The starting design is a 67-residue minibinder that lays two helices, joined by a loop, against a polyketide cyclase from Asticcacaulis.

Target sequence: MAGVETTKGSYGHSREASVDVAATPDLVFAHMDDQSKLGSHMEKPSMMMMGGRMTYEFDAAKGQAVGSVIKMGGGFLGVKLSVEEVITVHDPPRRKVWETCGQSQILIIGAYRMGFEITPAKGGSHLRVFIDYNHLTTFFGGILSLCFASIYARWCVSQMASDARRAFLPRLKPVAD

Starting design: MDIQEEFAILMKIAILIMKEAMKNGGGPSPETLEVLEKTMEVMEEMLDLQDREEEEEEDEEDEERRR

A model of the two together, with the target as the first chain:
Amino acid sequence: MAGVETTKGSYGHSREASVDVAATPDLVFAHMDDQSKLGSHMEKPSMMMMGGRMTYEFDAAKGQAVGSVIKMGGGFLGVKLSVEEVITVHDPPRRKVWETCGQSQILIIGAYRMGFEITPAKGGSHLRVFIDYNHLTTFFGGILSLCFASIYARWCVSQMASDARRAFLPRLKPVAD
Amino acid sequence: MDIQEEFAILMKIAILIMKEAMKNGGGPSPETLEVLEKTMEVMEEMLDLQDREEEEEEDEEDEERRR
């Protein structure tokens, strides 16, 4: 077995979160696949918000086909952020994966590959959200990554998974504080 | 304030402390690093608590459906 090679990307770190969702895989995928809906409906900090205002530019496929590019920009603590992502896997209703591409300016995490996997489960679906990532390589960015990247990555996947679960709960006002 | 808002606020504060410490070119002092480490430990505990609450809710739903 010494000849088995890993073909995974060059990411040194990963985090994941899993939840059960009370909806079919088709419904869960459709919810997760609409990234403009995730960005436009969130009032609390998320991975895409970085604790502030985010802008989105979609191509014609709107992030819903392999090769579709999403450009994101915004500000965080006085720093201009920009990220480009490309969809690399789009396999409804089971799996979607995207990763950073092009020129990006990110504060806490470097290049990443993020996505989700959905399997049928009793009562609905089982959703796994993951992120594979590197630390930043600049002097100051590298220090920020060493201190904060792991907990930030865990926050991102946990929030995405939790938001999906909450979207299918029988609730009238999910943002009540 | 809910746990998600508290987590976001702690994250912002920790990053601001680090940025201020790095402005002088010498990096954070050992005392500042200890504060940051403790802050990150609290943030991890908050996520652990949230995960346990969600797991408990999922388990209760499964049991109700079985019974």
């Amino acid at each position: 077995m010494a000849g088995v090679e890993t073909t995974k990307g060059s990411y040194g770190h990963s985090r994941e979160a899993s939840v059960d969702v009370a909806a079919t895989p088709d419904l869960v995928f459709a919810h997760m696949d609409d990234q403009s809906k995730l960005g436009s409906h969130m009032e609390k900090p998320s991975m895409m918000m970085m604790g502030g205002r985010m802008t989105y530019e979609f191509d014609a496929a709107k992030g819903q086909a392999v090769g579709s590019v999403i450009k994101m920009g915004g500000g965080f603590l006085g720093v201009k952020l920009s990220v480009e992502e490309v969809i690399t896997v789009h396999d409804p209703p089971r799996r979607k994966v995207w990763e950073t591409c092009g020129q990006s300016q990110i504060l806490i995490i470097g290049a990443y590959r993020m996505g989700f996997e959905i399997t049928p489960a009793k009562g609905g679906s089982h959703l796994r959200v993951f992120i594979d990532y590197n630390h930043l390589t600049t002097f100051f960015g590298g220090i920020l990554s060493l201190c904060f990247a792991s907990i930030y990555a865990r926050w991102c996947v946990s929030q995405m998974a939790s938001d999906a679960r909450r979207a299918f709960l029988p609730r009238l006002k999910p943002v009540a504080d | 304030m809910d746990i998600q808002e508290e987590f976001a606020i702690l994250m912002k504060i920790a990053i601001l402390i680090m940025k201020e410490a790095m402005k002088n070119g010498g990096g954070p002092s050992p005392e500042t690093l200890e504060v940051l480490e403790k802050t990150m430990e609290v943030m991890e505990e908050m996520l652990d608590l949230q995960d346990r609450e969600e797991e408990e809710e999922e388990d209760e739903e499964d049991e109700e459906r079985r019974r």

The binder's first helix supplies a hydrophobic stripe of F7, M11, I15, M18 and M22, which meets an oily target surface including F76, F140, F148, I151 and W155. The second helix covers more of that surface with M40, M43 and L47, then runs on into an acidic stretch facing the target's R154, R165 and R166. Every structure and outcome here comes from prediction, not measurement. Each design makes one or more swaps in the best binder so far, the incumbent, and is judged against it.

The first design pairs F7L with L47Y and is predicted to bind far worse. In the incumbent, F7 and L47 reach from different helices to the target's W155, with F7 also against I151 and L47 against R154. The variant cannot be placed reliably on the target. Shrinking one side chain while enlarging the other may spoil the fit around the tryptophan, though either swap could be responsible.

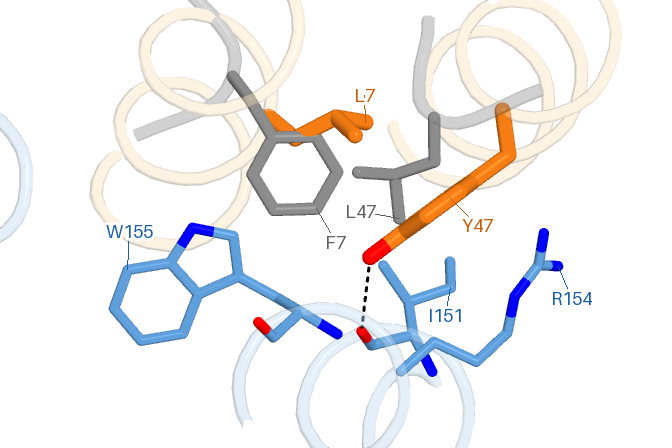
F7L and L47Y beside target I151, R154 and W155, with old side chains in gray, new ones in orange and target residues in blue. Dashes in these pictures mark polar contacts in a single prediction; the description keeps to bonds found in a majority of the models.

With D2M and E5Y, predicted affinity decreases sharply. Both positions lie at the binder's N-terminal end, and neither has a consistent target partner in the incumbent, yet the variant has no dependable binding mode. Trading exposed acids for hydrophobic groups might unsettle the start of the helix, but the contacts do not explain the loss.

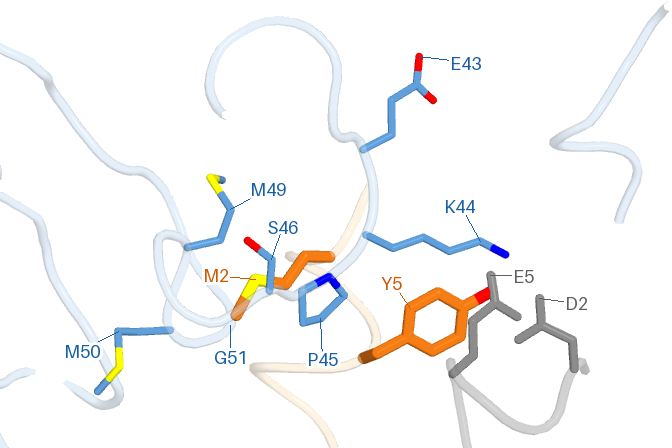
D2M and E5Y, overlaid on the incumbent's pose, near target E43, K44, P45 and M50.

E54D leaves predicted binding about the same. On the second helix, E54 hydrogen-bonds to the target's S162 and forms a salt bridge with R166. The shorter aspartate keeps both and also pairs with R165, while the binder's E61 loses its own bridge to that arginine. The charge pairing seems merely redistributed, and the incumbent stays.

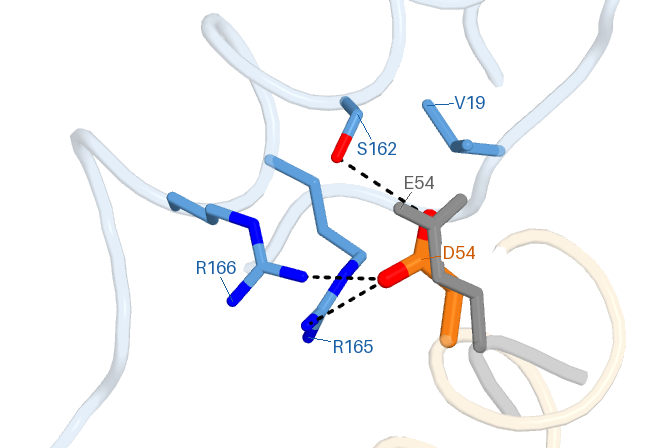
E54D with target V19, S162, R165 and R166.

I15P is computed to be highly unfavorable. I15 sits midway along the first helix, nestled among the target's F76, L77, I108 and F148, and the variant finds no convincing placement. Proline offers less hydrophobic reach and lacks the backbone NH that a helix uses for hydrogen bonding, so it probably harms both the packing and the helix behind it.

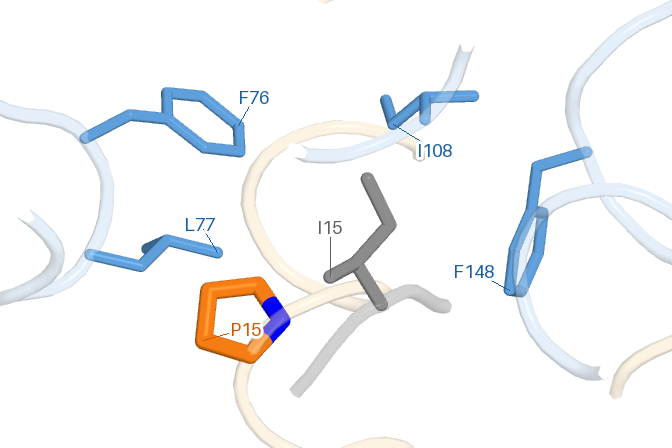
I15P, overlaid on the incumbent's pose, among target F76, L77, I108 and F148.

The E44K design is expected to be a weaker binder. E44, on the second helix, rests against the target's I151, close to R154. Lysine would put a positive charge near that arginine, making repulsion a plausible cause, although the variant's position is too uncertain to confirm it.

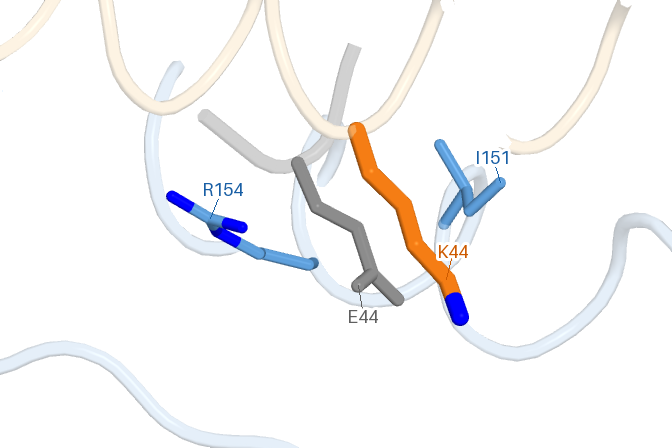
E44K beside target I151 and R154.

Combining D2Q, M40F, E57D and E58R is predicted to diminish binding. In the incumbent, D2 has no regular partner, M40 lies against the target's F148, and E57 and E58 both form salt bridges with its R165. No trustworthy arrangement emerges for the variant. A rigid ring at position 40 could crowd the interface, and shortening one acid while reversing the other's charge could loosen the hold on R165, but these effects cannot be separated.

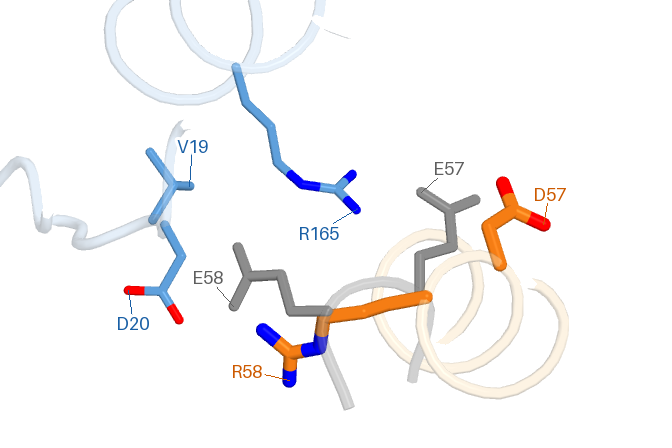
E57D and E58R near target V19, D20 and R165.

The design carrying Q4N, A8Q, G26K and D62R is predicted to bind better. On the first helix, N4 keeps the hydrogen bond that glutamine made to the target's Q159 and adds one to W155. Q8 also reaches W155, where alanine only grazed the target's P45. Near the far end of the second helix, R62 gains a salt bridge to the target's D20, while K26 in the loop finds no lasting partner.

The binder's M11 loses touch with target I151, but fuller coverage of W155 and the new charge pair may outweigh that. No single swap can claim the credit, and all four pass into the new incumbent.

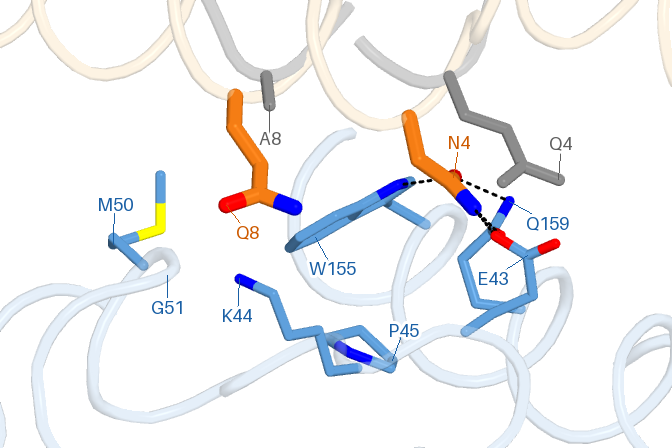
Q4N and A8Q with target residues including P45, W155 and Q159.

N4Y together with M22W is predicted to diminish binding greatly. Tyrosine lies against the target's W155 and Q159 but makes neither of asparagine's hydrogen bonds. At the other end of the first helix, M22 fits among the target's F139, F140 and I143, whereas tryptophan meets only F140. Both larger rings give up interactions, suggesting that added bulk is a poor substitute for a compact polar group or a flexible chain here.

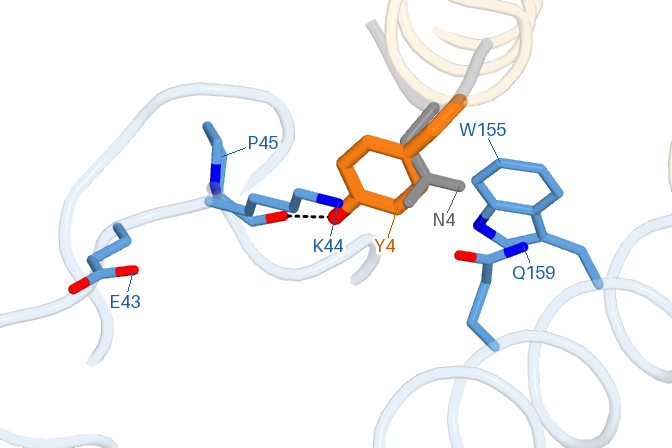
N4Y with target E43, K44, P45, W155 and Q159.

With M1S and E58V, predicted affinity increases. Position 1 has no stable contact before or after. On the second helix, E58 leans on the target's R165 but also sits near the like charge of its D20. Valine keeps the contact with R165 and removes that repulsion, which is the likelier explanation, though the swaps are not tested apart. Elsewhere, binder M11 and K12 pick up target I108 and M50 respectively, and N4 loses its hydrogen bond to Q159. Both swaps carry forward.

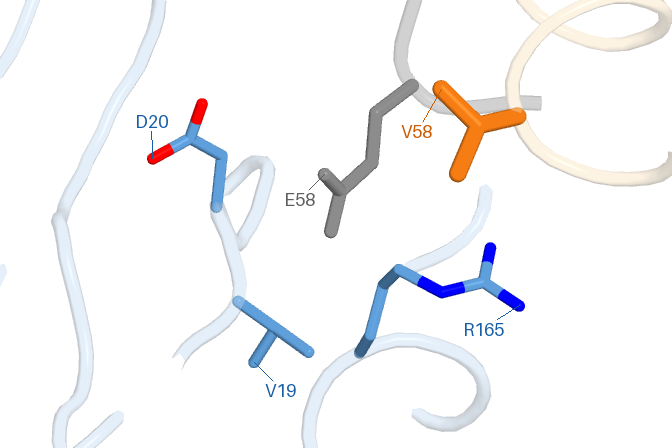
E58V beside target V19, D20 and R165.

The pairing of K19S and E61D is computed to be unfavorable. From the first helix, K19 hydrogen-bonds to the backbone of the target's L77 and touches V79; serine gives up both and contacts F140 instead. On the second helix, E61 pairs with the target's R165 and rests on L169, while aspartate holds neither. Other contacts shift both ways, including a new bridge from binder E44 to target R154, but lost reach at one or both positions seems to matter more.

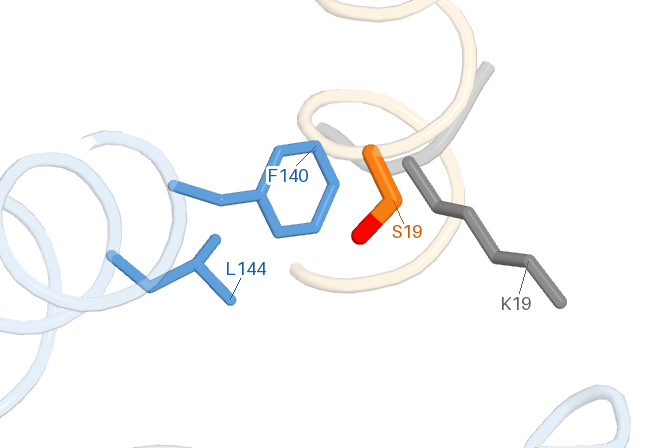
K19S near target F140 and L144, with the earlier binder overlaid on the variant's pose.

M40A, on its own, is predicted to boost binding. The incumbent's methionine extends from the second helix to the target's L144, C147, F148 and I151, while alanine touches only F148. Around it the interface rearranges: binder N4 regains its hydrogen bond to Q159, I15 reaches L107 and M18 reaches I143, while F7, K12 and M18 let go of target I151, M50 and F148 respectively. A small, helix-friendly residue may let the binder settle more comfortably against the target. This design becomes the incumbent.

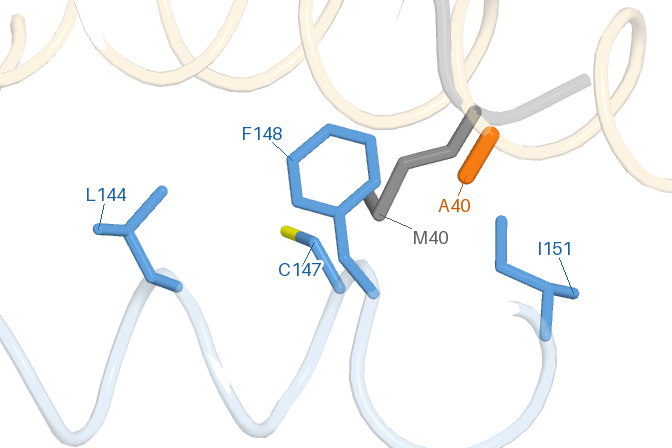
M40A facing target L144, C147, F148 and I151.

The P28M design is expected to be a much weaker binder. P28 lies in the loop between the binder's helices and presses against the target's F140 and I143. Methionine is hydrophobic too, yet the variant yields no reliable complex. Proline's ring restricts the backbone, so it may be shaping the turn as well as making contact.

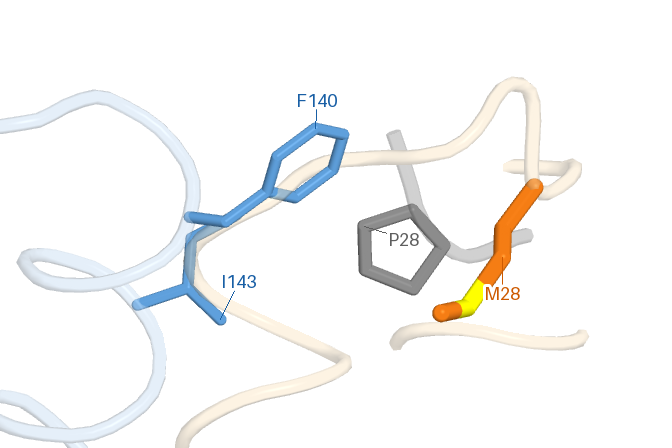
P28M, overlaid on the incumbent's pose, beside target F140 and I143.

When A14D, L16F, E54D and E61R arrive together, predicted affinity decreases steeply. On the first helix, D14 puts a charge against the target's hydrophobic F148, where alanine sat, and F16 only brushes L77, which leucine contacted properly. On the second, D54 loses glutamate's links to target S162, R165 and R166, and R61 leaves R165 and L169 for L172. E54D alone was neutral in an earlier background, so suspicion falls more on the other swaps or the combination, especially the cost of burying an acid and of bringing a positive charge toward arginine.

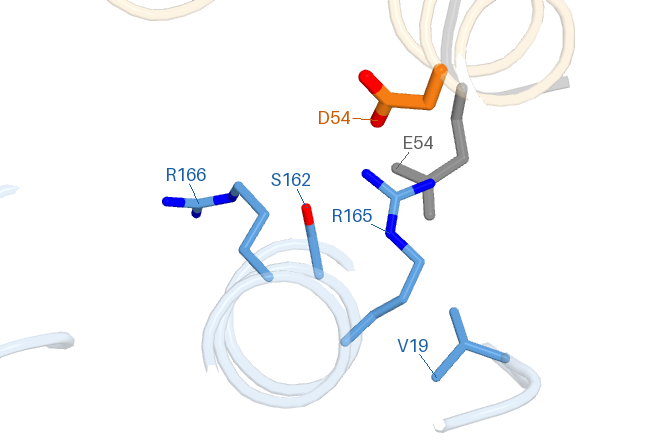
E54D, one of this design's swaps, with target V19, S162, R165 and R166.

A design with Q8N, K26Q, L33I and L36A is predicted to bind much worse. Shortening Q8 removes its contact with the target's W155, and the binder's N4 loses its hydrogen bond to the same ring. Positions 26 and 33 are marginal to the interface before and after, while A36, on the second helix, still meets target F148 and adds C147. A looser hold on W155 is a reasonable guess at the cause, but binder I15 and M18 also lose contacts, and no swap is isolated.

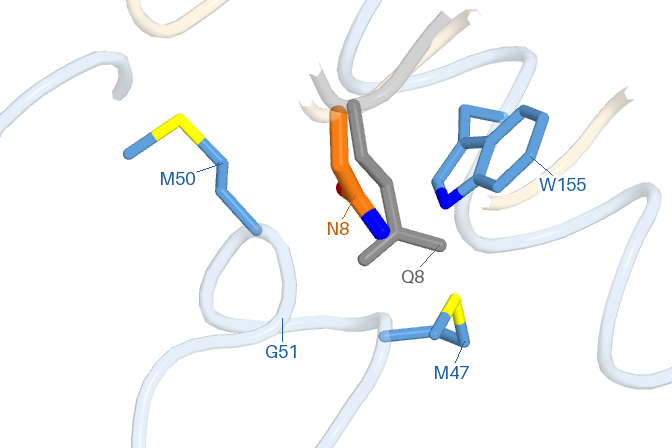
Q8N with target M47, M50, G51 and W155.

K12A makes no appreciable difference to predicted affinity. The lysine, on the first helix, lies along the target's F76, and alanine touches neighboring L77 instead. Neither the charge nor the long chain appears essential here, and the incumbent keeps its place.

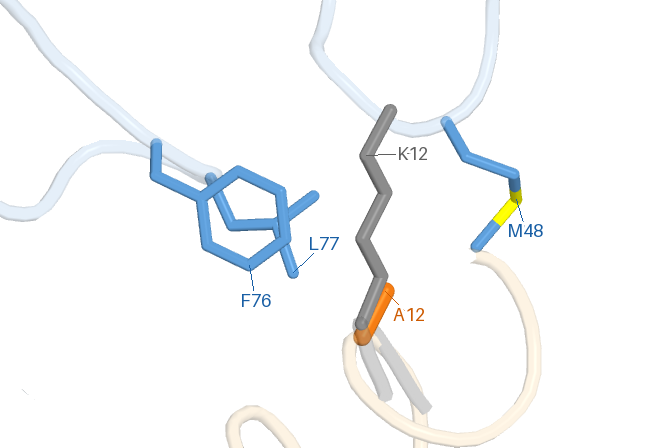
K12A near target M48, F76 and L77.

P28F is computed to be strongly unfavorable. An aromatic ring might seem a natural partner for the target's F140 and I143, which the loop proline contacts, but the variant has no well-defined position on the target. Methionine fared similarly, which supports the idea that proline's compact shape or backbone constraint matters more than hydrophobicity alone.

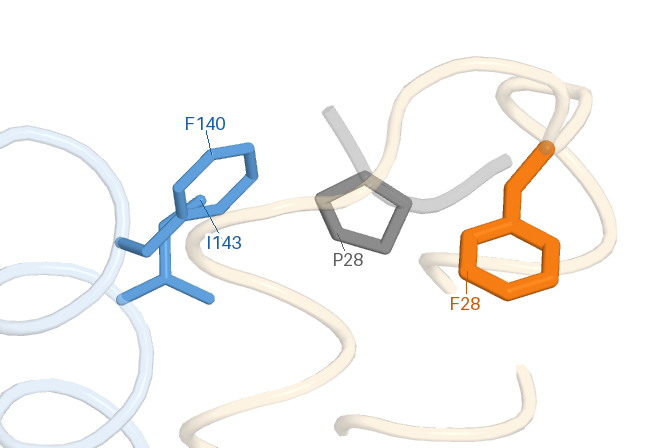
P28F, overlaid on the incumbent's pose, beside target F140 and I143.

I15P combined with E61A is predicted to bind worse. This time a complex is modelled, with proline still touching the target's F76 and L107 but missing M48 and I108, which isoleucine also reached. A61 gives up the salt bridge to target R165 and the contact with L169, and binder E44 and L47 slip away from I151. The drop is milder than for I15P alone, but the incumbent differs, so it does not show that E61A helps. Both results fit proline being a poor stand-in for isoleucine in this helix.

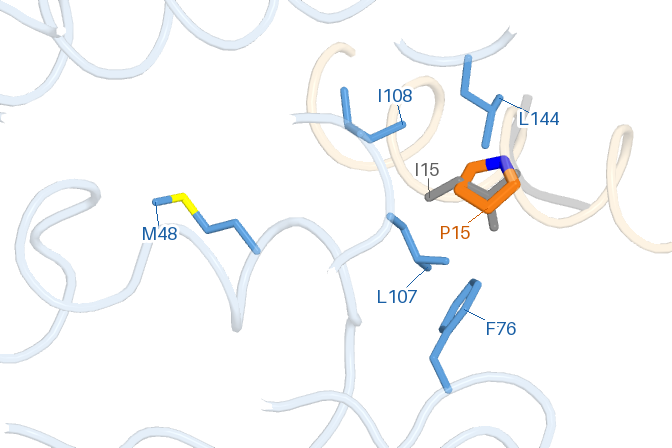
I15P among target M48, F76, L107, I108 and L144.

The best design overall is the one that introduced M40A. It carries M1S, Q4N, A8Q, G26K, M40A, E58V and D62R, has a confidently modelled interface, and is predicted to bind far better than the starting design.

Final design: SDINEEFQILMKIAILIMKEAMKNGKGPSPETLEVLEKTAEVMEEMLDLQDREEEEEVDEEREERRR

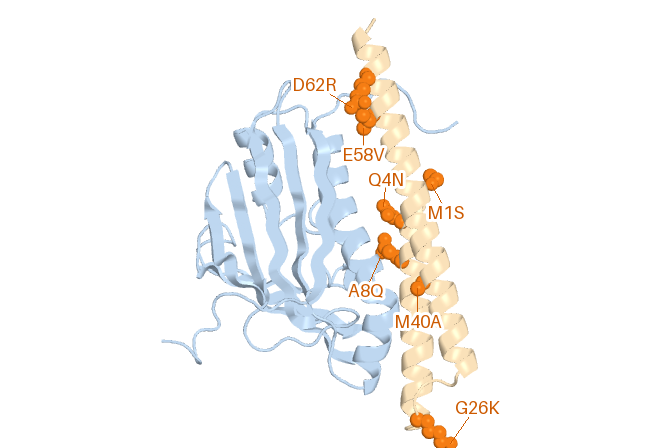
The whole final complex, with the target in pale blue, the binder in pale orange and side chains that differ from the start as orange spheres.

For this target, the predictions favor a hydrophobic center with well-placed polar groups beside it. The binder's M11, I15, M18 and M22 cover the surface running from target M48, F76 and I108 to F140. Binder A14, L36, T39, A40 and M43 gather around the target's F148, and at position 40 alanine is preferred to methionine, the only gain traced to a single swap. Around the target's W155, the favored arrangement combines hydrophobic F7 and L47 with a short hydrogen-bonding residue at position 4 and glutamine's reach at 8. In the binder's loop, proline at 28 is preferred to either larger hydrophobic residue tried.

Along the second helix, the predictions favor acids facing the target's arginines: E44, D48 and D51 for R154, and E54, E57 and E61 for the patch formed by R165 and R166. Position 58, close to the target's D20, appears better off neutral. The changes to avoid are proline at binder position 15, a positive charge at 44 and replacement of P28. Designs with several swaps also caution, less specifically, against an acid at 14, bulky rings at 4 and 22, and shorter side chains at 8, 19 and 61.